# Side-chain substitutions in a minibinder against a bacterial N-acetyltransferase domain

The target was a bacterial N-acetyltransferase domain-containing protein, represented by a sequence that may cover only one domain: MDMERSIVLKDGRTVHIRPLVPTDIEASLAFFSGLDPEERRYLRRDVTLPEVIEERIRENDSCEVERLVAVHDEQIVADGSFERERYGWGEKIAQIRLIVAPDFRRSGLGTALARLLYVIAHQHDVARINVRMLRPQAQARDIFRQLGFREEFVLPDHVRDLEGKLQDLILMRCELSNLAEGELERGSGD

The site comprised a helical surface and its neighbouring strands and loops. Design began from a 65-residue minibinder: EKLLRINLLIFADGDKEAAREFAEYLIEEGLVDEESYDEEENVIYLTKEKLPKLEKFLEKFEAEN

A model of the two together, with the target as the first chain:
């Protein structure tokens, strides 16, 4: 499936969605550094560090990770990731992460990127998508709820944010197979 | 034959009416029959080989919408 495309947003701006590549180190740093510090606080890693960005790019060479960026005027304006385990307990489960630049929120970009990652998950025979967020990320939670993800768990005081404060972890899920049919589970045995 | 459970809210920006309209479009175009559409859950069921066609129909639907 071709993951590269150009789309026209609701406000008329054109963005190009494509895989994250090694030449994106500086653009990726600029993107994450341009986010509100409070928003960066709740990310899993300190994305203002070049070595973290380099590692994220190297991970995109694996068959378990696909990272996409949206580009407008040669700047990265959104970052989306798909991660799955090919073997073991989680072989049919994937994780998605989305981050959209403030100027591009409510433009349809976030849902377009989410849709592409959703299709990628189906292409990899994923049965379930998880989205993880910290409780203060209320906007992200509302977006995924609106897209039909269900809030499955709240784990109180589960992780520390990048400022060291304990935060609740929220897990939301979307089912890609109909478990009631039974047919979708028979090929997933250990 | 394996059926994919396709959440139409993801294709309609969370808009339930738009999801229903997209489902009706897919039925009219022949990609999905009515028995494969669950309006209450905003879901269609289709085979994996039809997934590339779904993306094409979405592009057409968005262009017309």
């Amino acid at each position: 499936m071709d993951m590269e495309r150009s789309i026209v947003l609701k406000d008329g701006r054109t963005v190009h969605i494509r895989p994250l590549v090694p030449t994106d180190i500086e653009a990726s740093l600029a993107f994450f550094s341009g986010l509100d510090p409070e928003e960066r606080r709740y990310l899993r890693r300190d994305v203002t560090l070049p070595e973290v960005i380099e590692e994220r790019i190297r991970e995109n060479d694996s068959c378990e990770v696909e990272r996409l960026v949206a580009v407008h005027d040669e700047q990265i304006v959104a970052d989306g990731s798909f991660e799955r385990e090919r073997y073991g307990w989680g072989e049919k489960i994937a994780q998605i992460r989305l981050i959209v630049a403030p100027d591009f929120r409510r433009s349809g970009l976030g849902t377009a990127l989410a849709r592409l990652l959703y299709v990628i998950a189906h292409q990899h025979d994923v049965a379930r998508i998880n989205v993880r967020m910290l409780r203060p990320q209320a906007q992200a939670r509302d977006i995924f709820r609106q897209l039909g993800f269900r809030e499955e768990f709240v784990l109180p005081d589960h992780v520390r944010d990048l400022e060291g404060k304990l935060q609740d972890l929220i897990l939301m899920r979307c089912e890609l197979s109909n478990l009631a049919e039974g047919e979708l589970e028979r090929g997933s045995g250990d | 034959e394996k059926l994919l459970r396709i959440n139409l809210l993801i294709f309609a920006d969370g808009d339930k009416e738009a999801a229903r309209e997209f489902a009706e479009y897919l039925i009219e175009e022949g990609l999905v029959d009515e028995e494969s559409y669950d309006e209450e859950e905003n879901v269609i069921y289709l085979t994996k080989e039809k997934l590339p066609k779904l993306e094409k129909f979405l592009e057409k639907f968005e262009a017309e919408n």

On the target, a helix presented T111, A114, R115, Y118, V119 and H122, with L147 and the segment from C174 to N178 nearby. The starting binder met this surface mainly through its first strand, the following loop and its second helix. Each trial applied substitutions to the best design so far, termed the incumbent. All structures and binding effects were computed estimates and would require experimental confirmation.

## 1. I6→V/N7→P

The I6→V/N7→P variant ranked far lower than the starting design, which remained the incumbent. In the binder's first strand, I6 had rested against target H122, while N7 had hydrogen-bonded to target Y118 through its backbone and to the backbone of L147. The variant could not be placed reliably. Proline lacks an amide hydrogen and often disrupts strands, making it the likelier cause.

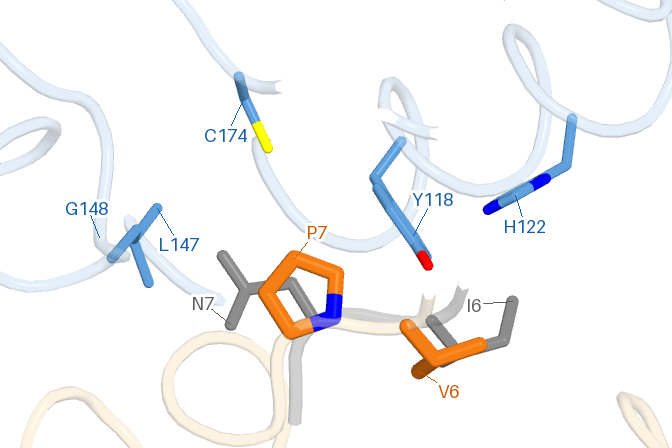
N7→P and I6→V are shown near target Y118, H122 and L147, with old side chains gray, new ones orange and target residues blue. Dashes in these pictures mark polar contacts in a single prediction; some don't hold up in repeat predictions, and the text doesn't count them.

## 2. I6→V/I10→M

With I6→V/I10→M, predicted binding was improved, and the variant became the incumbent. V6 preserved the contact with target H122. In the loop, I10 had lain against target R115 and Y118, whereas M10 touched A114, Y118 and L147; binder F11 lost its backbone hydrogen bond to R115. Flexible, unbranched methionine may have fitted this hydrophobic patch better, although neither substitution was tested alone.

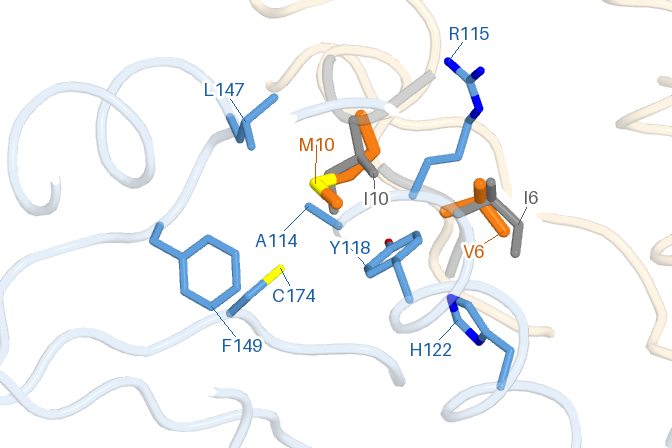
I10→M and I6→V are shown with target A114, R115, Y118, H122 and L147.

## 3. V6→M/F11→D

V6→M/F11→D greatly reduced predicted binding and was discarded. V6 had contacted target H122, and the loop residue F11 had covered target R115, Y118 and V119. No dependable pose emerged. Aspartate might seem a suitable partner for R115, but it probably sacrificed the ring's nonpolar packing; the longer side chain at position 6 may also have interfered.

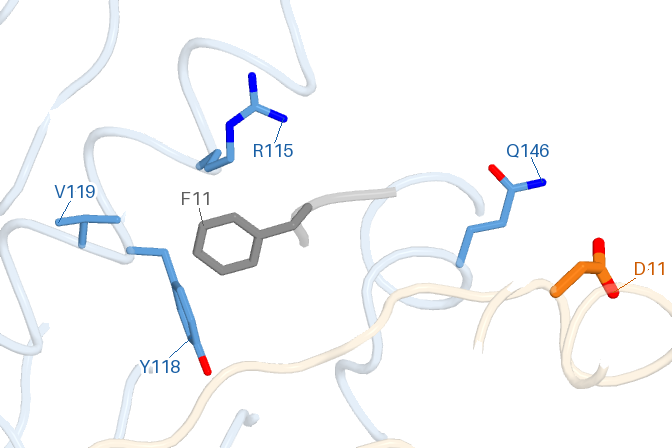
F11→D is overlaid on the earlier pose beside target R115, Y118 and V119.

## 4. L9→P/L51→F

The combination L9→P/L51→F ranked higher and was carried forward. Proline kept leucine's contact with target L147 and may have stiffened the loop. In the second helix, L51 had touched only target H122, while the larger F51 also reached V119, plausibly burying more nonpolar surface. Binder L3 gained a backbone hydrogen bond to target N178, although binder R5 and K48 lost hydrogen bonds to the backbones of E175 and Q123, respectively. Either substitution could have supplied the benefit.

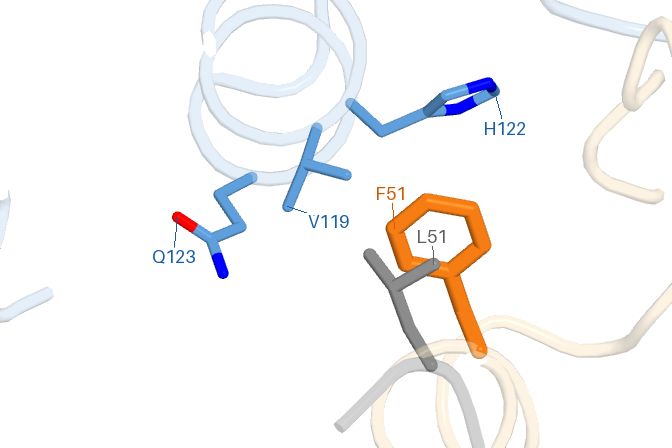
L51→F is shown with target V119, H122 and Q123.

## 5. L3→K/L4→H

Predicted binding was reduced by L3→K/L4→H, so the incumbent stood. K3 retained leucine's backbone hydrogen bonds with target N178, and H4, in the first strand, added a hydrogen bond to the existing packing against target H122. Binder D13 and E55 gained polar contacts with target R115 and Q123, respectively, but F51 lost contact with V119. The lost packing may have outweighed these gains, though the contacts offered no clear explanation.

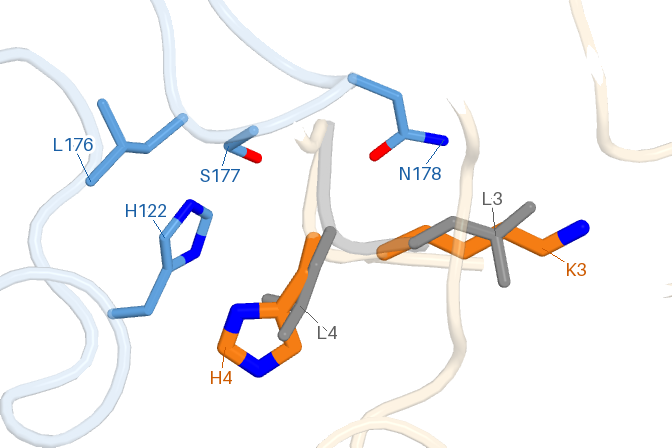
L3→K and L4→H appear beside target H122 and N178.

## 6. L3→V/L4→W/E41→F

L3→V/L4→W/E41→F ranked far below the incumbent and was not retained. L3 had bonded to target N178, L4 had touched H122, and the loop residue E41 had formed a salt bridge with target R150. The variant's placement was uncertain. Phenylalanine could not supply that salt bridge, and tryptophan may have been too bulky beside H122, but the effects were inseparable.

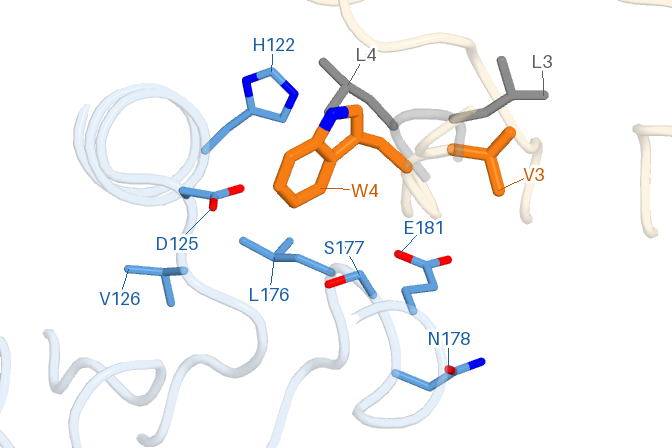
L4→W and L3→V are shown near target H122, D125 and N178.

## 7. L4→H/E28→K/L31→F

Introducing L4→H/E28→K/L31→F improved predicted binding and established a new incumbent. Histidine again supplemented leucine's packing against target H122 with a hydrogen bond, as its polar ring allows. Binder positions 28, in the first helix, and 31, in a loop, made no persistent target contact before or after. The contrast with trial 5 suggested that K3 had been harmful there, that K28 or F31 helped indirectly here, or both.

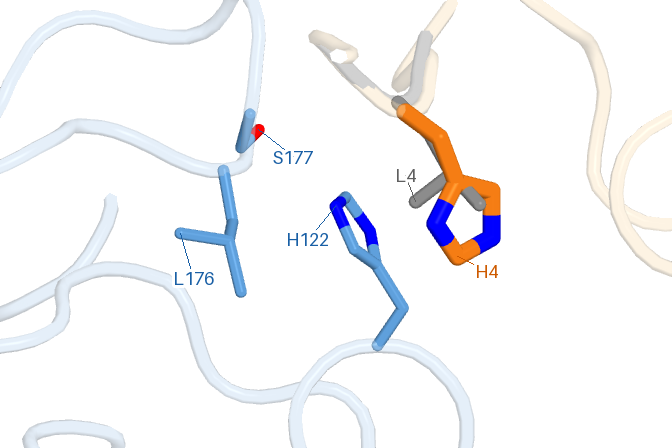
L4→H is shown with target H122, L176 and S177.

## 8. E1→S/M10→I/G14→R

After E1→S/M10→I/G14→R, predicted binding was sharply reduced, and the incumbent was kept. The backbone of E1 had bonded to target N178, M10 had occupied the hydrophobic patch, and G14 had grazed target Q146 and L147. Without a trustworthy pose, the cause remained open. Isoleucine may have filled the patch less well, or arginine may have strained a loop shaped around glycine.

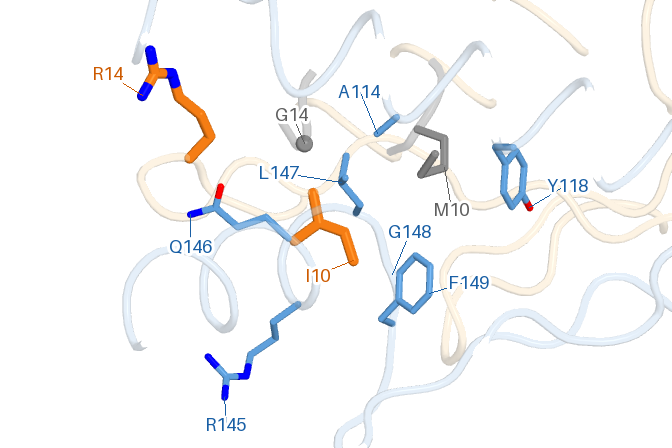
M10→I and G14→R are overlaid on the earlier pose near target A114, Y118, Q146 and L147.

## 9. H4→L/M10→I

The double reversion H4→L/M10→I ranked much lower and was rejected. L4 still touched target H122 but lacked the hydrogen bond. I10 kept contact with target Y118 and L147, exchanging A114 for packing and a backbone hydrogen bond with R115. Binder E1 and L3 lost some of their hold on target N178, while K48 gained a salt bridge with D125. The result supported H4 and M10 as a pair without showing which mattered more.

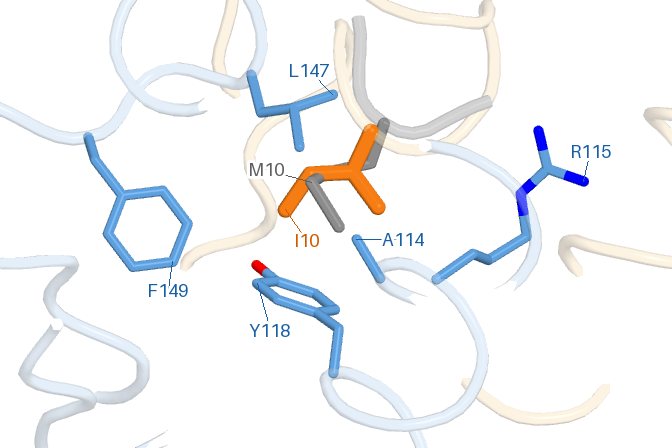
M10→I appears with target A114, R115, Y118 and L147.

## 10. L3→H/V6→N

A large reduction in predicted binding followed L3→H/V6→N, and neither substitution was kept. L3 had both packed against target N178 and bonded to it through the backbone; V6 had only brushed target Y118 and H122. The variant had no well-defined binding mode. Asparagine favors strands less than valine does and may have unsettled this segment, while histidine may have replaced leucine's packing poorly.

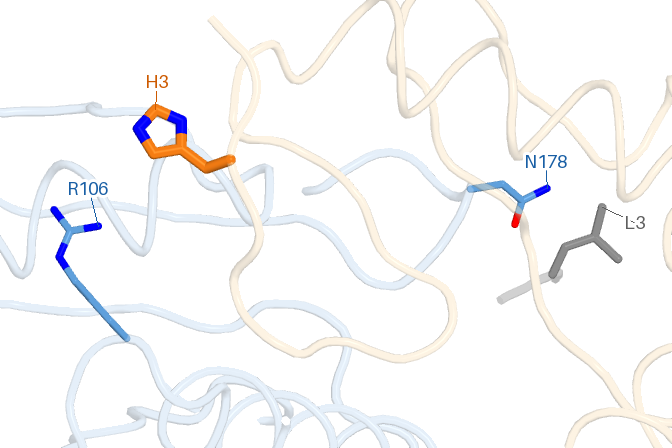
L3→H is superimposed on the earlier pose near target R106 and N178.

## 11. L3→M/R5→K/F11→L

The L3→M/R5→K/F11→L variant ranked far lower and was set aside. Beyond the contact of L3 with N178, binder R5 had lain along target E175, L176 and S177, and F11 against R115, Y118 and V119. New contacts could not be assigned with confidence. Because each substitution preserved charge or hydrophobicity, side-chain shape probably mattered at one or more of these positions.

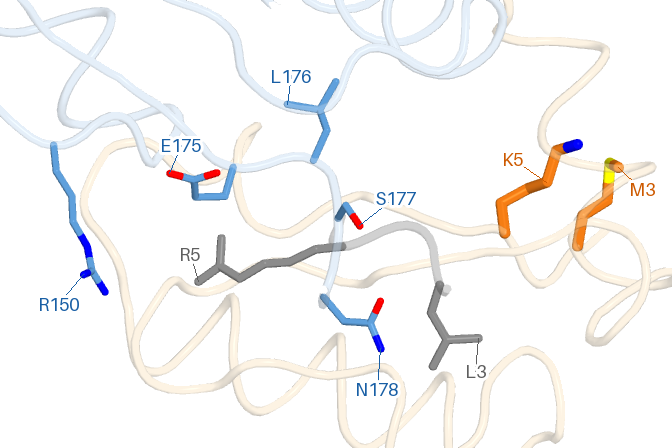
R5→K and L3→M are overlaid on the earlier pose beside target R150 and E175 to N178.

## 12. L3→G/N7→R

L3→G/N7→R strongly reduced predicted binding, leaving the incumbent in place. L3 had engaged target N178, and N7 had hydrogen-bonded to target Y118 and the backbone of G148. No reliable complex was obtained. Glycine may have loosened the binder's amino terminus, and arginine was perhaps too long for the space asparagine occupied.

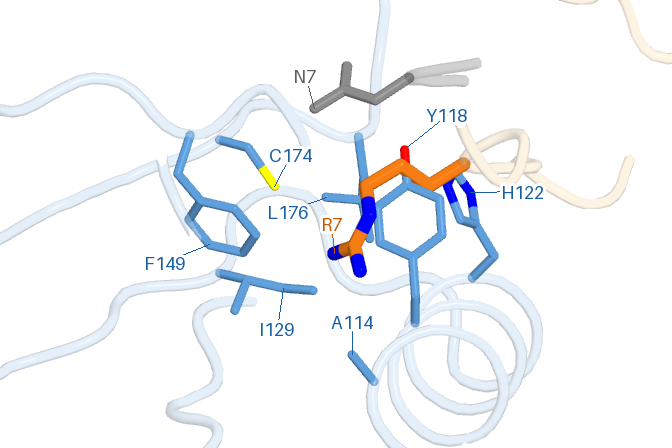
N7→R is superimposed on the earlier pose among target Y118, F149, C174 and L176.

## 13. K48→A/F51→I

With K48→A/F51→I, both in the second helix, the design ranked much lower and was dropped. Position 48 had no stable target contact in either form. I51 still touched target H122 but no longer reached V119. Binder L58 gained packing against target R115, while the amino terminus lost contacts with N178 and L179. Loss of the aromatic ring's reach was a plausible cause, although an indirect effect of A48 was not excluded.

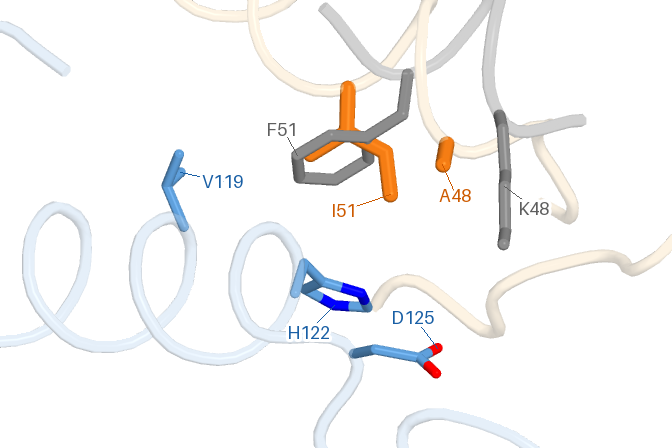
F51→I and K48→A are shown with target V119, H122 and D125.

## 14. F51→M/L58→Y

Predicted binding was greatly reduced by F51→M/L58→Y, which was not adopted. F51 had spanned target V119 and H122, whereas L58, further along the helix, had only lightly contacted R115. The variant's pose was unresolved. Methionine may have been a poor replacement for a flat ring, or tyrosine may have crowded its neighbours.

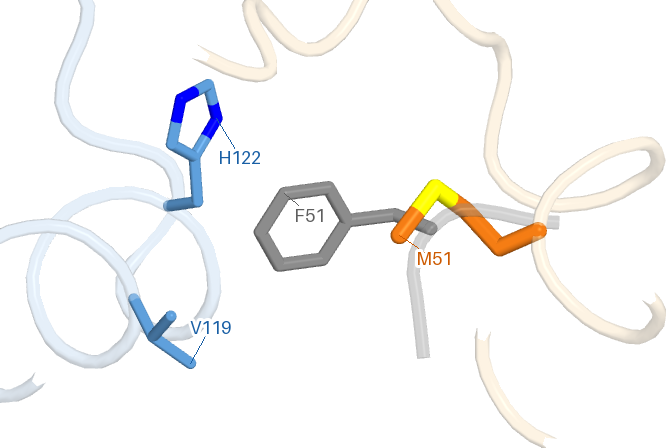
F51→M is overlaid on the earlier pose beside target V119 and H122.

## 15. K2→R/K48→Q

The K2→R/K48→Q variant ranked far lower and did not displace the incumbent. Like lysine, R2 formed a salt bridge with target D125 near the similarly charged K92, but it engaged S177 instead of L179. Position 48 remained without lasting contact. Binder E59 gained a hydrogen bond to target Q123, and E62 a salt bridge with target R5. However, binder H4 lost both its hydrogen bond and its packing with H122, and binder R5 left S177, suggesting that peripheral gains could not offset a less well seated first strand.

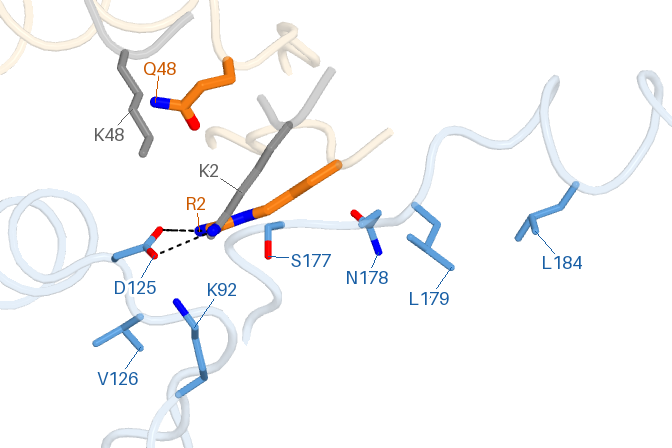
K2→R and K48→Q appear with target K92, D125, S177 and L179.

## The final design and the preferences of the site

The best design came from trial 7 and ranked far higher than the start. It carried L4→H/I6→V/L9→P/I10→M/E28→K/L31→F/L51→F, giving the sequence: EKLHRVNLPMFADGDKEAAREFAEYLIKEGFVDEESYDEEENVIYLTKEKFPKLEKFLEKFEAEN

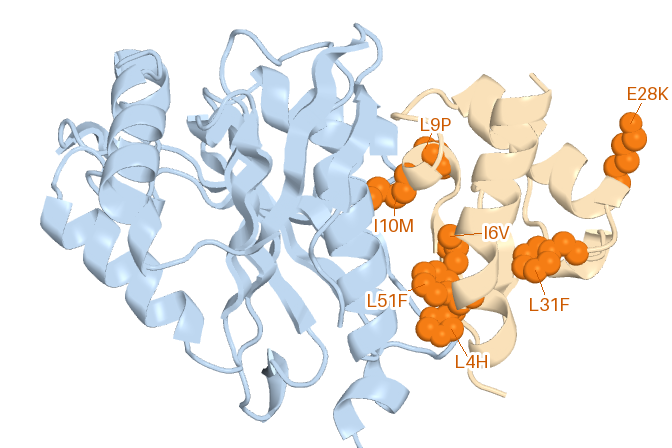
The final complex is shown with the target pale blue, the binder pale orange and side chains differing from the start as orange spheres.

The predictions favored a binder whose amino terminus and first strand made backbone hydrogen bonds to target N178, L176 and Y118. The preferred arrangement included leucine at position 3, arginine at 5, a small hydrophobic residue at 6 and asparagine at 7. Histidine at 4 offered both packing and a hydrogen bond to target H122, although its outcome varied with the accompanying substitutions.

Against the target's helical surface, the predictions favored nonpolar coverage: binder P9 beside L147, a flexible M10 reaching A114, Y118 and L147, and aromatic rings at 11 and 51 sharing V119. Binder K2, D13, E41 and E55 supplied complementary charges to target D125, K10, R150 and R5, respectively.

The predictions disfavored variants with proline or arginine at 7, isoleucine at 10, nonaromatic residues at 11 or 51, or replacements for L3, and extra polar contacts did not ensure a higher rank. Since every trial combined substitutions, these preferences for individual positions remained inferences.